The target was a putative hydrolase of the HAD superfamily from Nocardiaceae, possibly one domain of the full protein.

Target sequence: MLGRADDSPRVLIVDYGGVLTNPIAETIGHFANHLEIEPAELLAALAAAGSAGETIMAPLERAEISEAEFLDRMSRSLTGVAGRAIDLRDFRTVWFSGRFANHMMLDRLAELRGEGRTLALLTNNVREWEPYWRAQVPADTLFDVVVNSADEGVRKPDEAIYHIAIDRLGVAPRHCLFVDDDLTNCQSARAVGMRVHHFVDTPGAVTAIDEWFGRTTTGALPVVAGNPGAGESS

The site was a largely nonpolar helical surface, rich in alanine and bordered by more polar loops. The binder was a nanobody, numbered here sequentially along its chain rather than by an antibody scheme.

Starting sequence: EVQLVESGGGLVQPGRSLTLSCAASGFTVSDYLTGWYRQAPGKQRELVAAIFDSGTPYADSVKGRFTISRDNAKNSIYLQMNSLRPEDTALYYCAAIRFDEGRFTDYWGQGTQVTVSS

The two are predicted to dock like this:
Amino acid sequence: MLGRADDSPRVLIVDYGGVLTNPIAETIGHFANHLEIEPAELLAALAAAGSAGETIMAPLERAEISEAEFLDRMSRSLTGVAGRAIDLRDFRTVWFSGRFANHMMLDRLAELRGEGRTLALLTNNVREWEPYWRAQVPADTLFDVVVNSADEGVRKPDEAIYHIAIDRLGVAPRHCLFVDDDLTNCQSARAVGMRVHHFVDTPGAVTAIDEWFGRTTTGALPVVAGNPGAGESS
Amino acid sequence: EVQLVESGGGLVQPGRSLTLSCAASGFTVSDYLTGWYRQAPGKQRELVAAIFDSGTPYADSVKGRFTISRDNAKNSIYLQMNSLRPEDTALYYCAAIRFDEGRFTDYWGQGTQVTVSS
């Protein structure tokens, strides 16, 4: 019951990586450790494998190159950085062994879904990895709309992908709360006219989402947040 | 405004030396993984040398010949290239890379051409 008298329902748009999962930095560290290189060397290899002022992740997430081409370029780049042959045959297995669901976020989204709230997923992701991330997040159960950069040929922070999400939801941007751990993605969502929460940690995001939907104005005393080390977070 | 401006490229004979410079503005180079990358026509871009907290990696093909350095007071990085070979011919880019708070940030210069031929 905050803001102007507008009957349009409020909606929530969330990112996948680092919001519904553990932080990407942890997965980068896990994968670098597997390759026996420094995380900074992995990041430099990503940058080297790209072209035209972008890392290779951008064309991969737009589905402009295949995973096979990505792995070939990455293998060459990593070999140059490490000074030894680097084999990426087991890439998917190793990468996704370092990805973990954010159960506190998923549980809250399930509660909101059960209350009839409209939820959307807006992710920069890779076509070939869809079975893997869908195994961790029940996307078709939780979300009314799923927007994947690989299906659209555009990615965050390009404003076009935000408009695709809004158009599919059938709402004005001012009725959307956008939650993402990437500050540049958040800045673009704000420029499009959305409300924004920059994801830093799960309790803060849950508080912002509850306030957006009016759940924190029930008159109840604040509850002590659960311990983040309970084995479901990271 | 963020900028990386490379200079020092040119045409040189094999065995000679060049120093590349990269002046940064709009950010502090010591806060970033900074380095030099190169791309020859028809080839994939490759790391040449980078500076980060725990080390200074070099591509195998340049070890012992190239030295990267950083001058924080001038907000600049340099690449000293000795004993140049024709295979060092490429467009050389300065780049600054950081992964922080869920954000991959990369800044790139427009490049400076190095041509090594007799």
């Amino acid at each position: 019951m905050l803001g102007r008298a507008d009957d349009s329902p409020r909606v929530l748009i969330v990112d996948y990586g680092g919001v519904l999962t553990n932080p990407i930095a942890e997965t980068i560290g896990h994968f670098a450790n597997h390759l026996e290189i420094e995380p900074a060397e992995l990041l430099a290899a990503l940058a080297a494998a790209g072209s035209a002022g972008e890392t290779i992740m951008a064309p991969l997430e737009r589905a402009e190159i295949s995973e096979a081409e990505f792995l070939d370029r990455m293998s060459r780049s990593l070999t140059g950085v490490a000074g030894r042959a680097i084999d990426l045959r087991d890439f998917r297995t190793v990468w996704f062994s370092g990805r973990f669901a954010n159960h506190m976020m998923l549980d809250r989204l399930a509660e909101l879904r059960g209350e009839g709230r409209t939820l959307a997923l807006l992710t920069n992701n890779v076509r070939e990895w869809e079975p893997y991330w869908r195994a961790q997040v029940p996307a078709d159960t939780l979300f009314d709309v799923v927007v994947n950069s690989a299906d659209e040929g555009v990615r965050k922070p390009d404003e076009a992908i935000y408009h695709i999400a809004i158009d599919r939801l059938g709402v004005a941007p001012r009725h959307c709360l956008f939650v993402d751990d990437d500050l540049t993605n958040c800045q673009s969502a704000r420029a499009v006219g959305m409300r924004v929460h920059h994801f830093v940690d799960t309790p803060g995001a849950v508080t912002a989402i509850d306030e957006w939907f009016g759940r924190t104005t029930t008159g109840a005393l604040p509850v002590v947040a659960g311990n983040p080390g309970a084995g479901e977070s990271s | 405004e963020v900028q990386l401006v490379e200079s020092g490229g040119g045409l040189v004979q094999p065995g000679r030396s060049l120093t590349l410079s990269c002046a940064a503005s709009g950010f502090t180079v010591s806060d970033y993984l900074t380095g030099w990358y190169r791309q020859a026509p028809g080839k994939q871009r490759e790391l040449v040398a980078a500076i980060f907290d725990s080390g200074t990696p070099y591509a195998d093909s340049v070890k012992g010949r190239f030295t990267i350095s950083r001058d924080n007071a001038k907000n600049s990085i340099y690449l000293q290239m000795n004993s140049l070979r024709p295979e060092d011919t490429a467009l050389y880019y300065c780049a600054a890379i950081r992964f922080d708070e869920g954000r991959f940030t990369d800044y790139w210069g427009q490049g400076t051409q190095v041509t090594v031929s007799s």

All structures and binding effects were predicted by computation, and none was measured in an experiment. Each variant was made from the baseline, the best design up to that point, and compared with it.

Variant 1, F104→L in CDR3, was about as likely to bind as the starting design, by the model. The phenylalanine had rested against target L43 and T55, whereas the smaller leucine only grazed target L43 and D182. Binder R45 gained a hydrogen bond to the backbone of target A52, which may have offset the looser packing. The mutation was not kept.

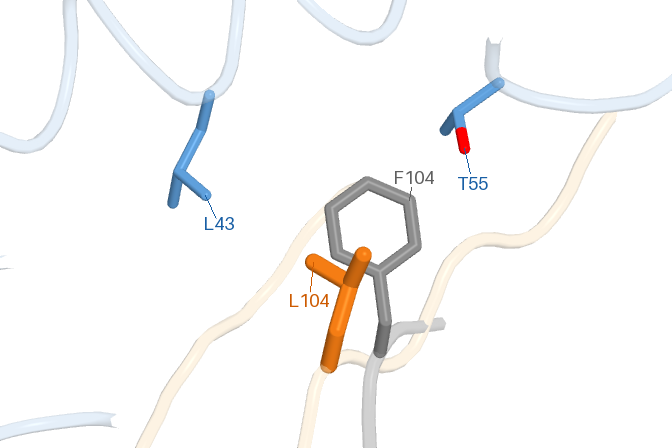
F104→L beside target L43 and T55, with the old side chain in gray, the new one in orange and target residues in blue. The close-ups each come from a single predicted structure, whose polar contacts are dashed; the text follows the consensus of the predictions, so the two can differ.

Variant 2, D106→L in CDR3, was predicted to destabilize the complex greatly. The aspartate had only brushed the target loop at G53, E54 and T55, yet with leucine the binder could not be placed reliably. Such light contacts did not explain so large a loss, and the baseline stood.

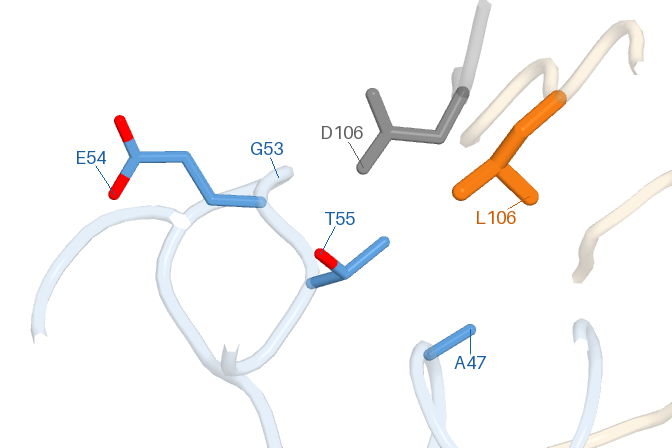
D106→L with target A47, G53, E54 and T55.

In variant 3, G102→Q in CDR3 left predicted stability essentially unchanged. Glycine had lain just within reach of target D181 and D182. Glutamine packed against target P23 and D181, and binder F52 picked up target A44. The added contact brought no net benefit, so glycine stayed.

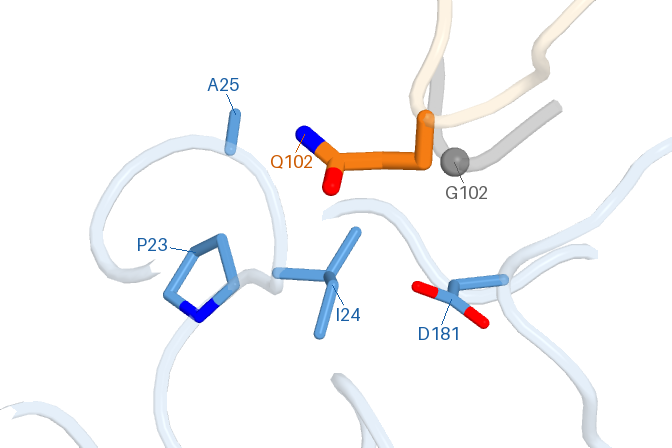
G102→Q near target P23, I24, A25 and D181.

The model rated variant 4, I97→M in CDR3, less likely to bind. Both side chains sat against target A47, while binder R103 lost its packing with target D182. A flexible methionine may have braced the loop less well than the branched isoleucine, which was retained.

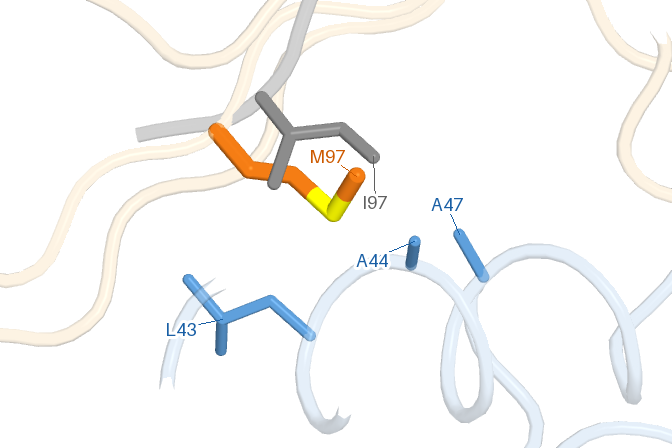
I97→M facing target L43, A44 and A47.

Variant 5, E101→P in CDR3, was predicted to stabilize the complex and became the baseline. Glutamate had made glancing contact with target D181, D182 and H198, and proline still skimmed the two aspartates. Removing a negative charge beside them plausibly eased repulsion, and proline may also have stiffened the loop. The gain came although binder R103 lost its hydrogen bond to target T184.

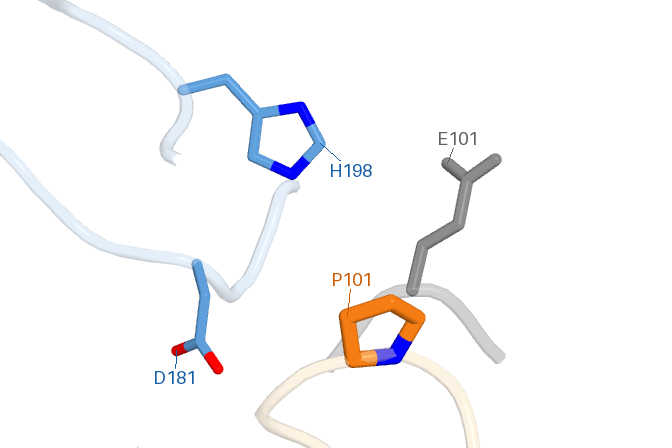
E101→P with target D181 and H198.

Variant 6 combined R103→Y and D106→Y in CDR3 and was far less likely to bind, by the model. Arginine had packed against target D182 and T184 and formed a salt bridge with D182, while the aspartate had lightly touched target G53, E54 and T55. No dependable binding arrangement emerged for the variant. Tyrosine could not have supplied that salt bridge, but neither mutation was isolated, and both were dropped.

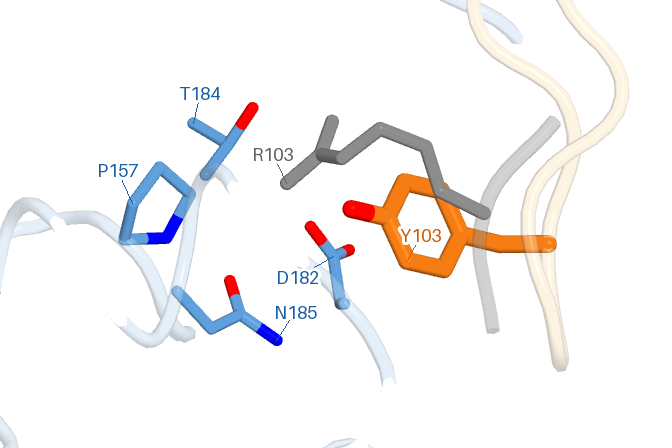
R103→Y, with the variant overlaid on the earlier design's pose, near target P157, D182, T184 and N185.

For variant 7, L33→W in CDR1, the prediction was a large destabilization. Leucine had fitted against target A40 and A44, one helical turn apart, and with tryptophan the binder's placement became uncertain. The bulky indole probably lacked room so close to the helix. The baseline was unchanged.

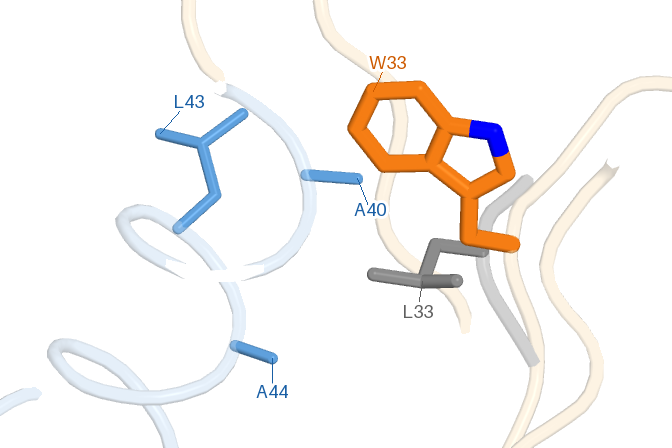
L33→W beside target A40, L43 and A44.

Variant 8, L33→F, was also much less likely to bind, by the model, and was discarded. Phenylalanine met the same target residues as leucine, A40 and A44, while binder R103 shifted its packing from target D182 to L183. The ring may have nudged the whole binder, so keeping the same neighbors did not ensure the same fit.

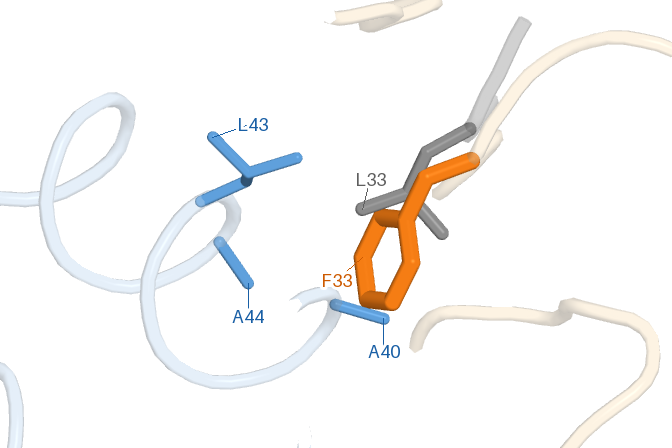
L33→F against target A40, L43 and A44.

In variant 9, D106→T in CDR3 was predicted to destabilize the complex severely. The aspartate's faint contacts with target G53, E54 and T55 gave way to a complex that could not be modelled with confidence. Bulk was an unlikely cause with so small a replacement, and the contacts offered no other. The mutation was set aside.

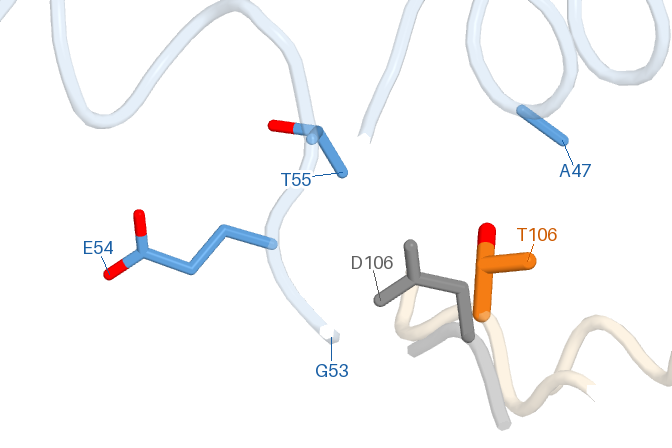
D106→T near target A47, G53, E54 and T55.

Variant 10, F99→W in CDR3, came out of the model as less likely to bind and was not kept. Both rings lay on the nonpolar patch formed by target I24, A25, I28 and L43. Tryptophan reached no new partner, which suggested that its extra size only crowded the patch.

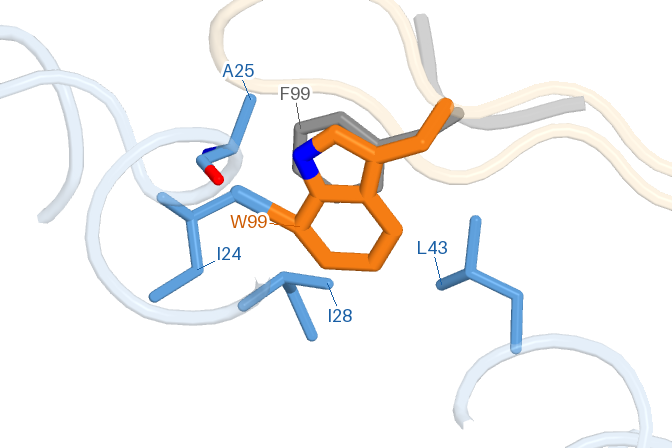
F99→W among target I24, A25, I28 and L43.

In variant 11, F99→L made binding more likely, by the model, and joined E101→P in the baseline. Leucine gave up target I24 but kept A25, I28 and L43, and binder R103 regained its hydrogen bond to target T184. Leucine thus ranked above phenylalanine, and phenylalanine above tryptophan, consistent with a smaller hydrophobic side chain letting CDR3 settle more comfortably.

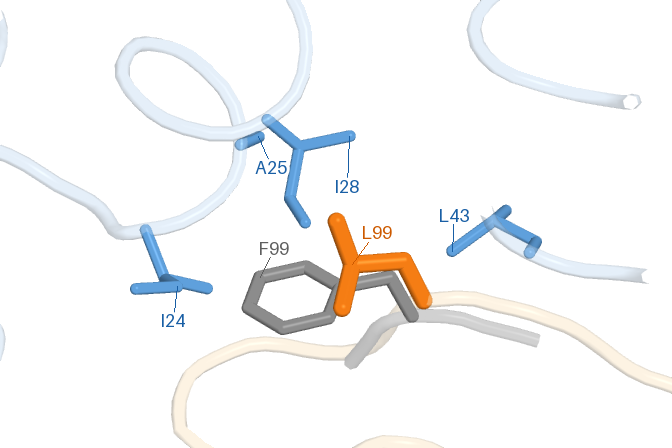
F99→L with target I24, A25, I28 and L43.

Variant 12, F52→D in CDR2, had no clear effect on predicted stability and was not adopted. The ring had covered target A40, E41 and A44, whereas aspartate scarcely reached A40. Elsewhere, binder D60 gained a backbone hydrogen bond with target G80 and contact with G83, binder P101 packed against target D181, and binder R103 lost its hydrogen bond to target T184. The ring's contacts therefore appeared replaceable.

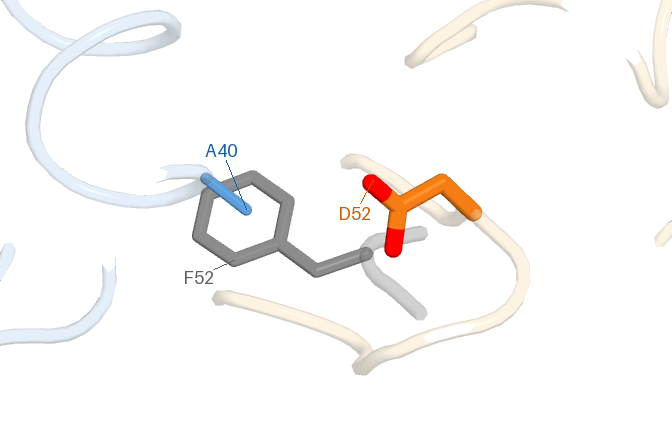
F52→D near target A40, with the old binder overlaid on the new pose.

Variant 13, G102→N in CDR3, was predicted to destabilize the complex. Glycine's backbone hydrogen bond to target D181 was replaced by packing against that residue. Binder R103 lost its hold on target T184, and binder F104 lost target A47. These losses apparently outweighed new backbone hydrogen bonds from binder P101 to target I24 and A25, and a contact between binder L33 and target L43. Glycine was retained.

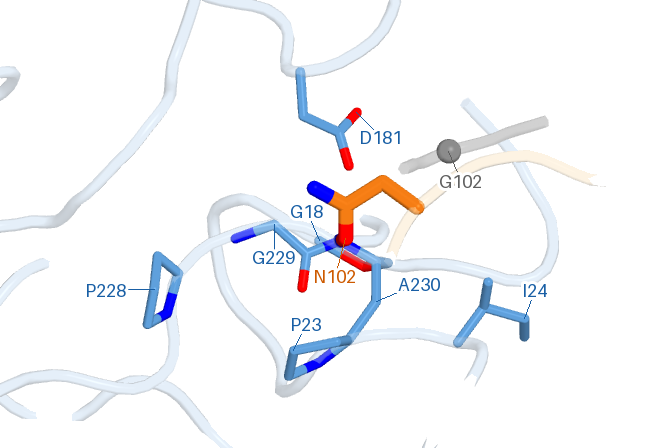
G102→N among target residues including G18, P23, I24 and D181.

The model found variant 14, P57→L in CDR2, about as likely to bind as the baseline. Proline had made no consistent contact, and leucine reached target E41. A nonpolar side chain presumably had little to gain against a charged glutamate, and the mutation was not carried forward.

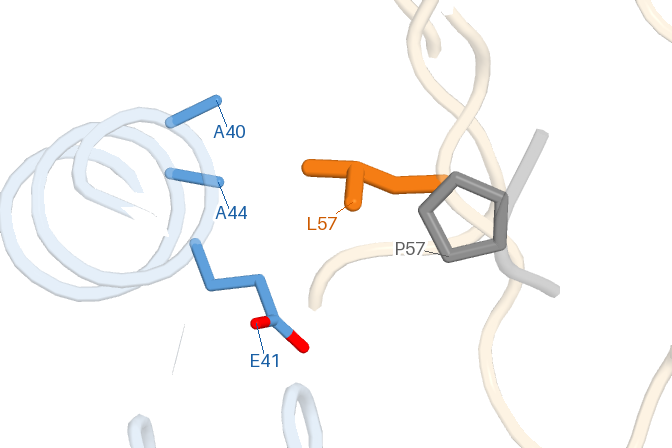
P57→L beside target A40, E41 and A44.

Variant 15 paired L33→V in CDR1 with P101→N in CDR3 and was less likely to bind, by the model. Valine kept leucine's contact with target A40, and asparagine grazed only target D181, where proline had also reached D182. Binder I97 gained target L43, but binder G102 lost its hydrogen bond to target D181, and binder F104 came away from target A47 and T55. CDR3 may have loosened, though either mutation could have been responsible. Neither was kept.

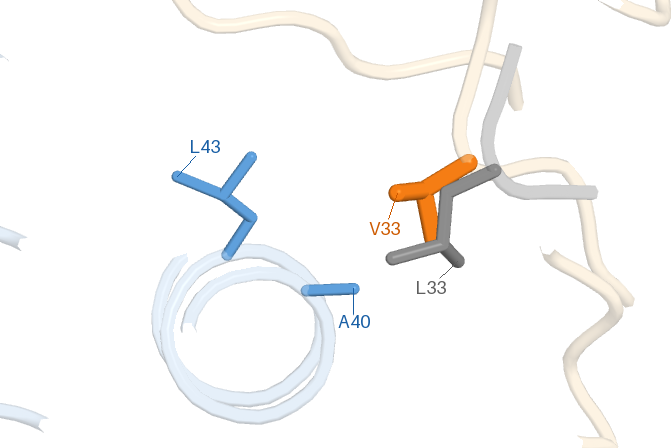
L33→V with target A40 and L43.

Variant 16 paired F52→A in CDR2 with D106→L in CDR3 and was predicted to stabilize the complex, so both entered the baseline. Alanine gave up the ring's contacts with target A40, E41 and A44. Leucine packed against target A47, G53, E54 and T55, where aspartate had only skimmed T55. Binder L33 and I97 gained target L43 and binder Y37 gained target A44, while binder Q44 lost target R73 and S77. Removing the ring may have let the binder reseat and accommodate the leucine. However, binder positions 99 and 101 had also changed since D106→L fared so poorly alone, and neither mutation could be credited separately.

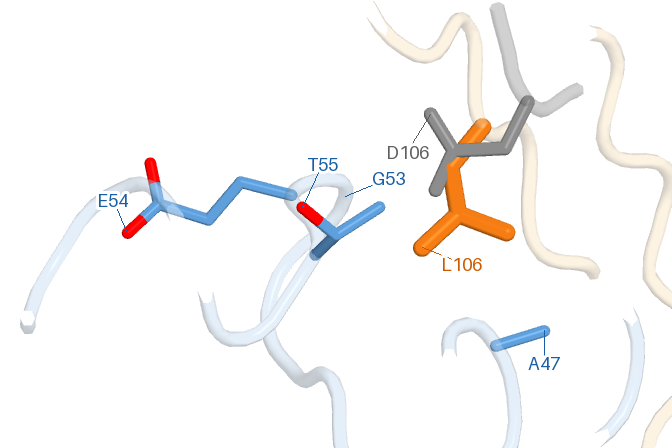
D106→L against target A47, G53, E54 and T55.

Variant 16 was the best design overall. With F52→A, F99→L, E101→P and D106→L, it was far more likely to bind than the start, by the model, and its interface was predicted with confidence.

Final sequence: EVQLVESGGGLVQPGRSLTLSCAASGFTVSDYLTGWYRQAPGKQRELVAAIADSGTPYADSVKGRFTISRDNAKNSIYLQMNSLRPEDTALYYCAAIRLDPGRFTLYWGQGTQVTVSS

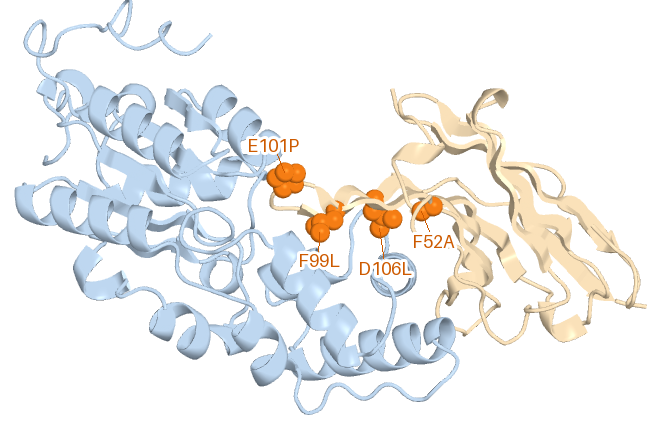
The whole final complex, with the target in pale blue, the binder in pale orange and side chains that differ from the start as orange spheres.

Overall, the predictions favored medium-sized aliphatic side chains against the target's helices: binder L33 on target A40, L43 and A44, binder I97 on target L43, L46 and A47, and binder L99 on target A25 and I28. The binder's framework residues Y37 and L47 extended this surface, as did its F104, where leucine was tolerated. Beside the acidic target residues D181 and D182, the preferred binder had proline rather than glutamate at 101, glycine at 102 (glutamine was tolerated earlier), and an R103 salt bridge to D182, although that arginine was never changed alone. Binder positions 52 and 57 did not appear to need large hydrophobic side chains.

On the binder, the predictions argued against aromatic rings at 33, methionine at 97, tryptophan at 99 and asparagine at 102. They also argued against judging position 106 apart from its surroundings: leucine there was favored only in the design that also carried A52, L99 and P101, and every other variant that replaced D106 was predicted to be far less stable in complex.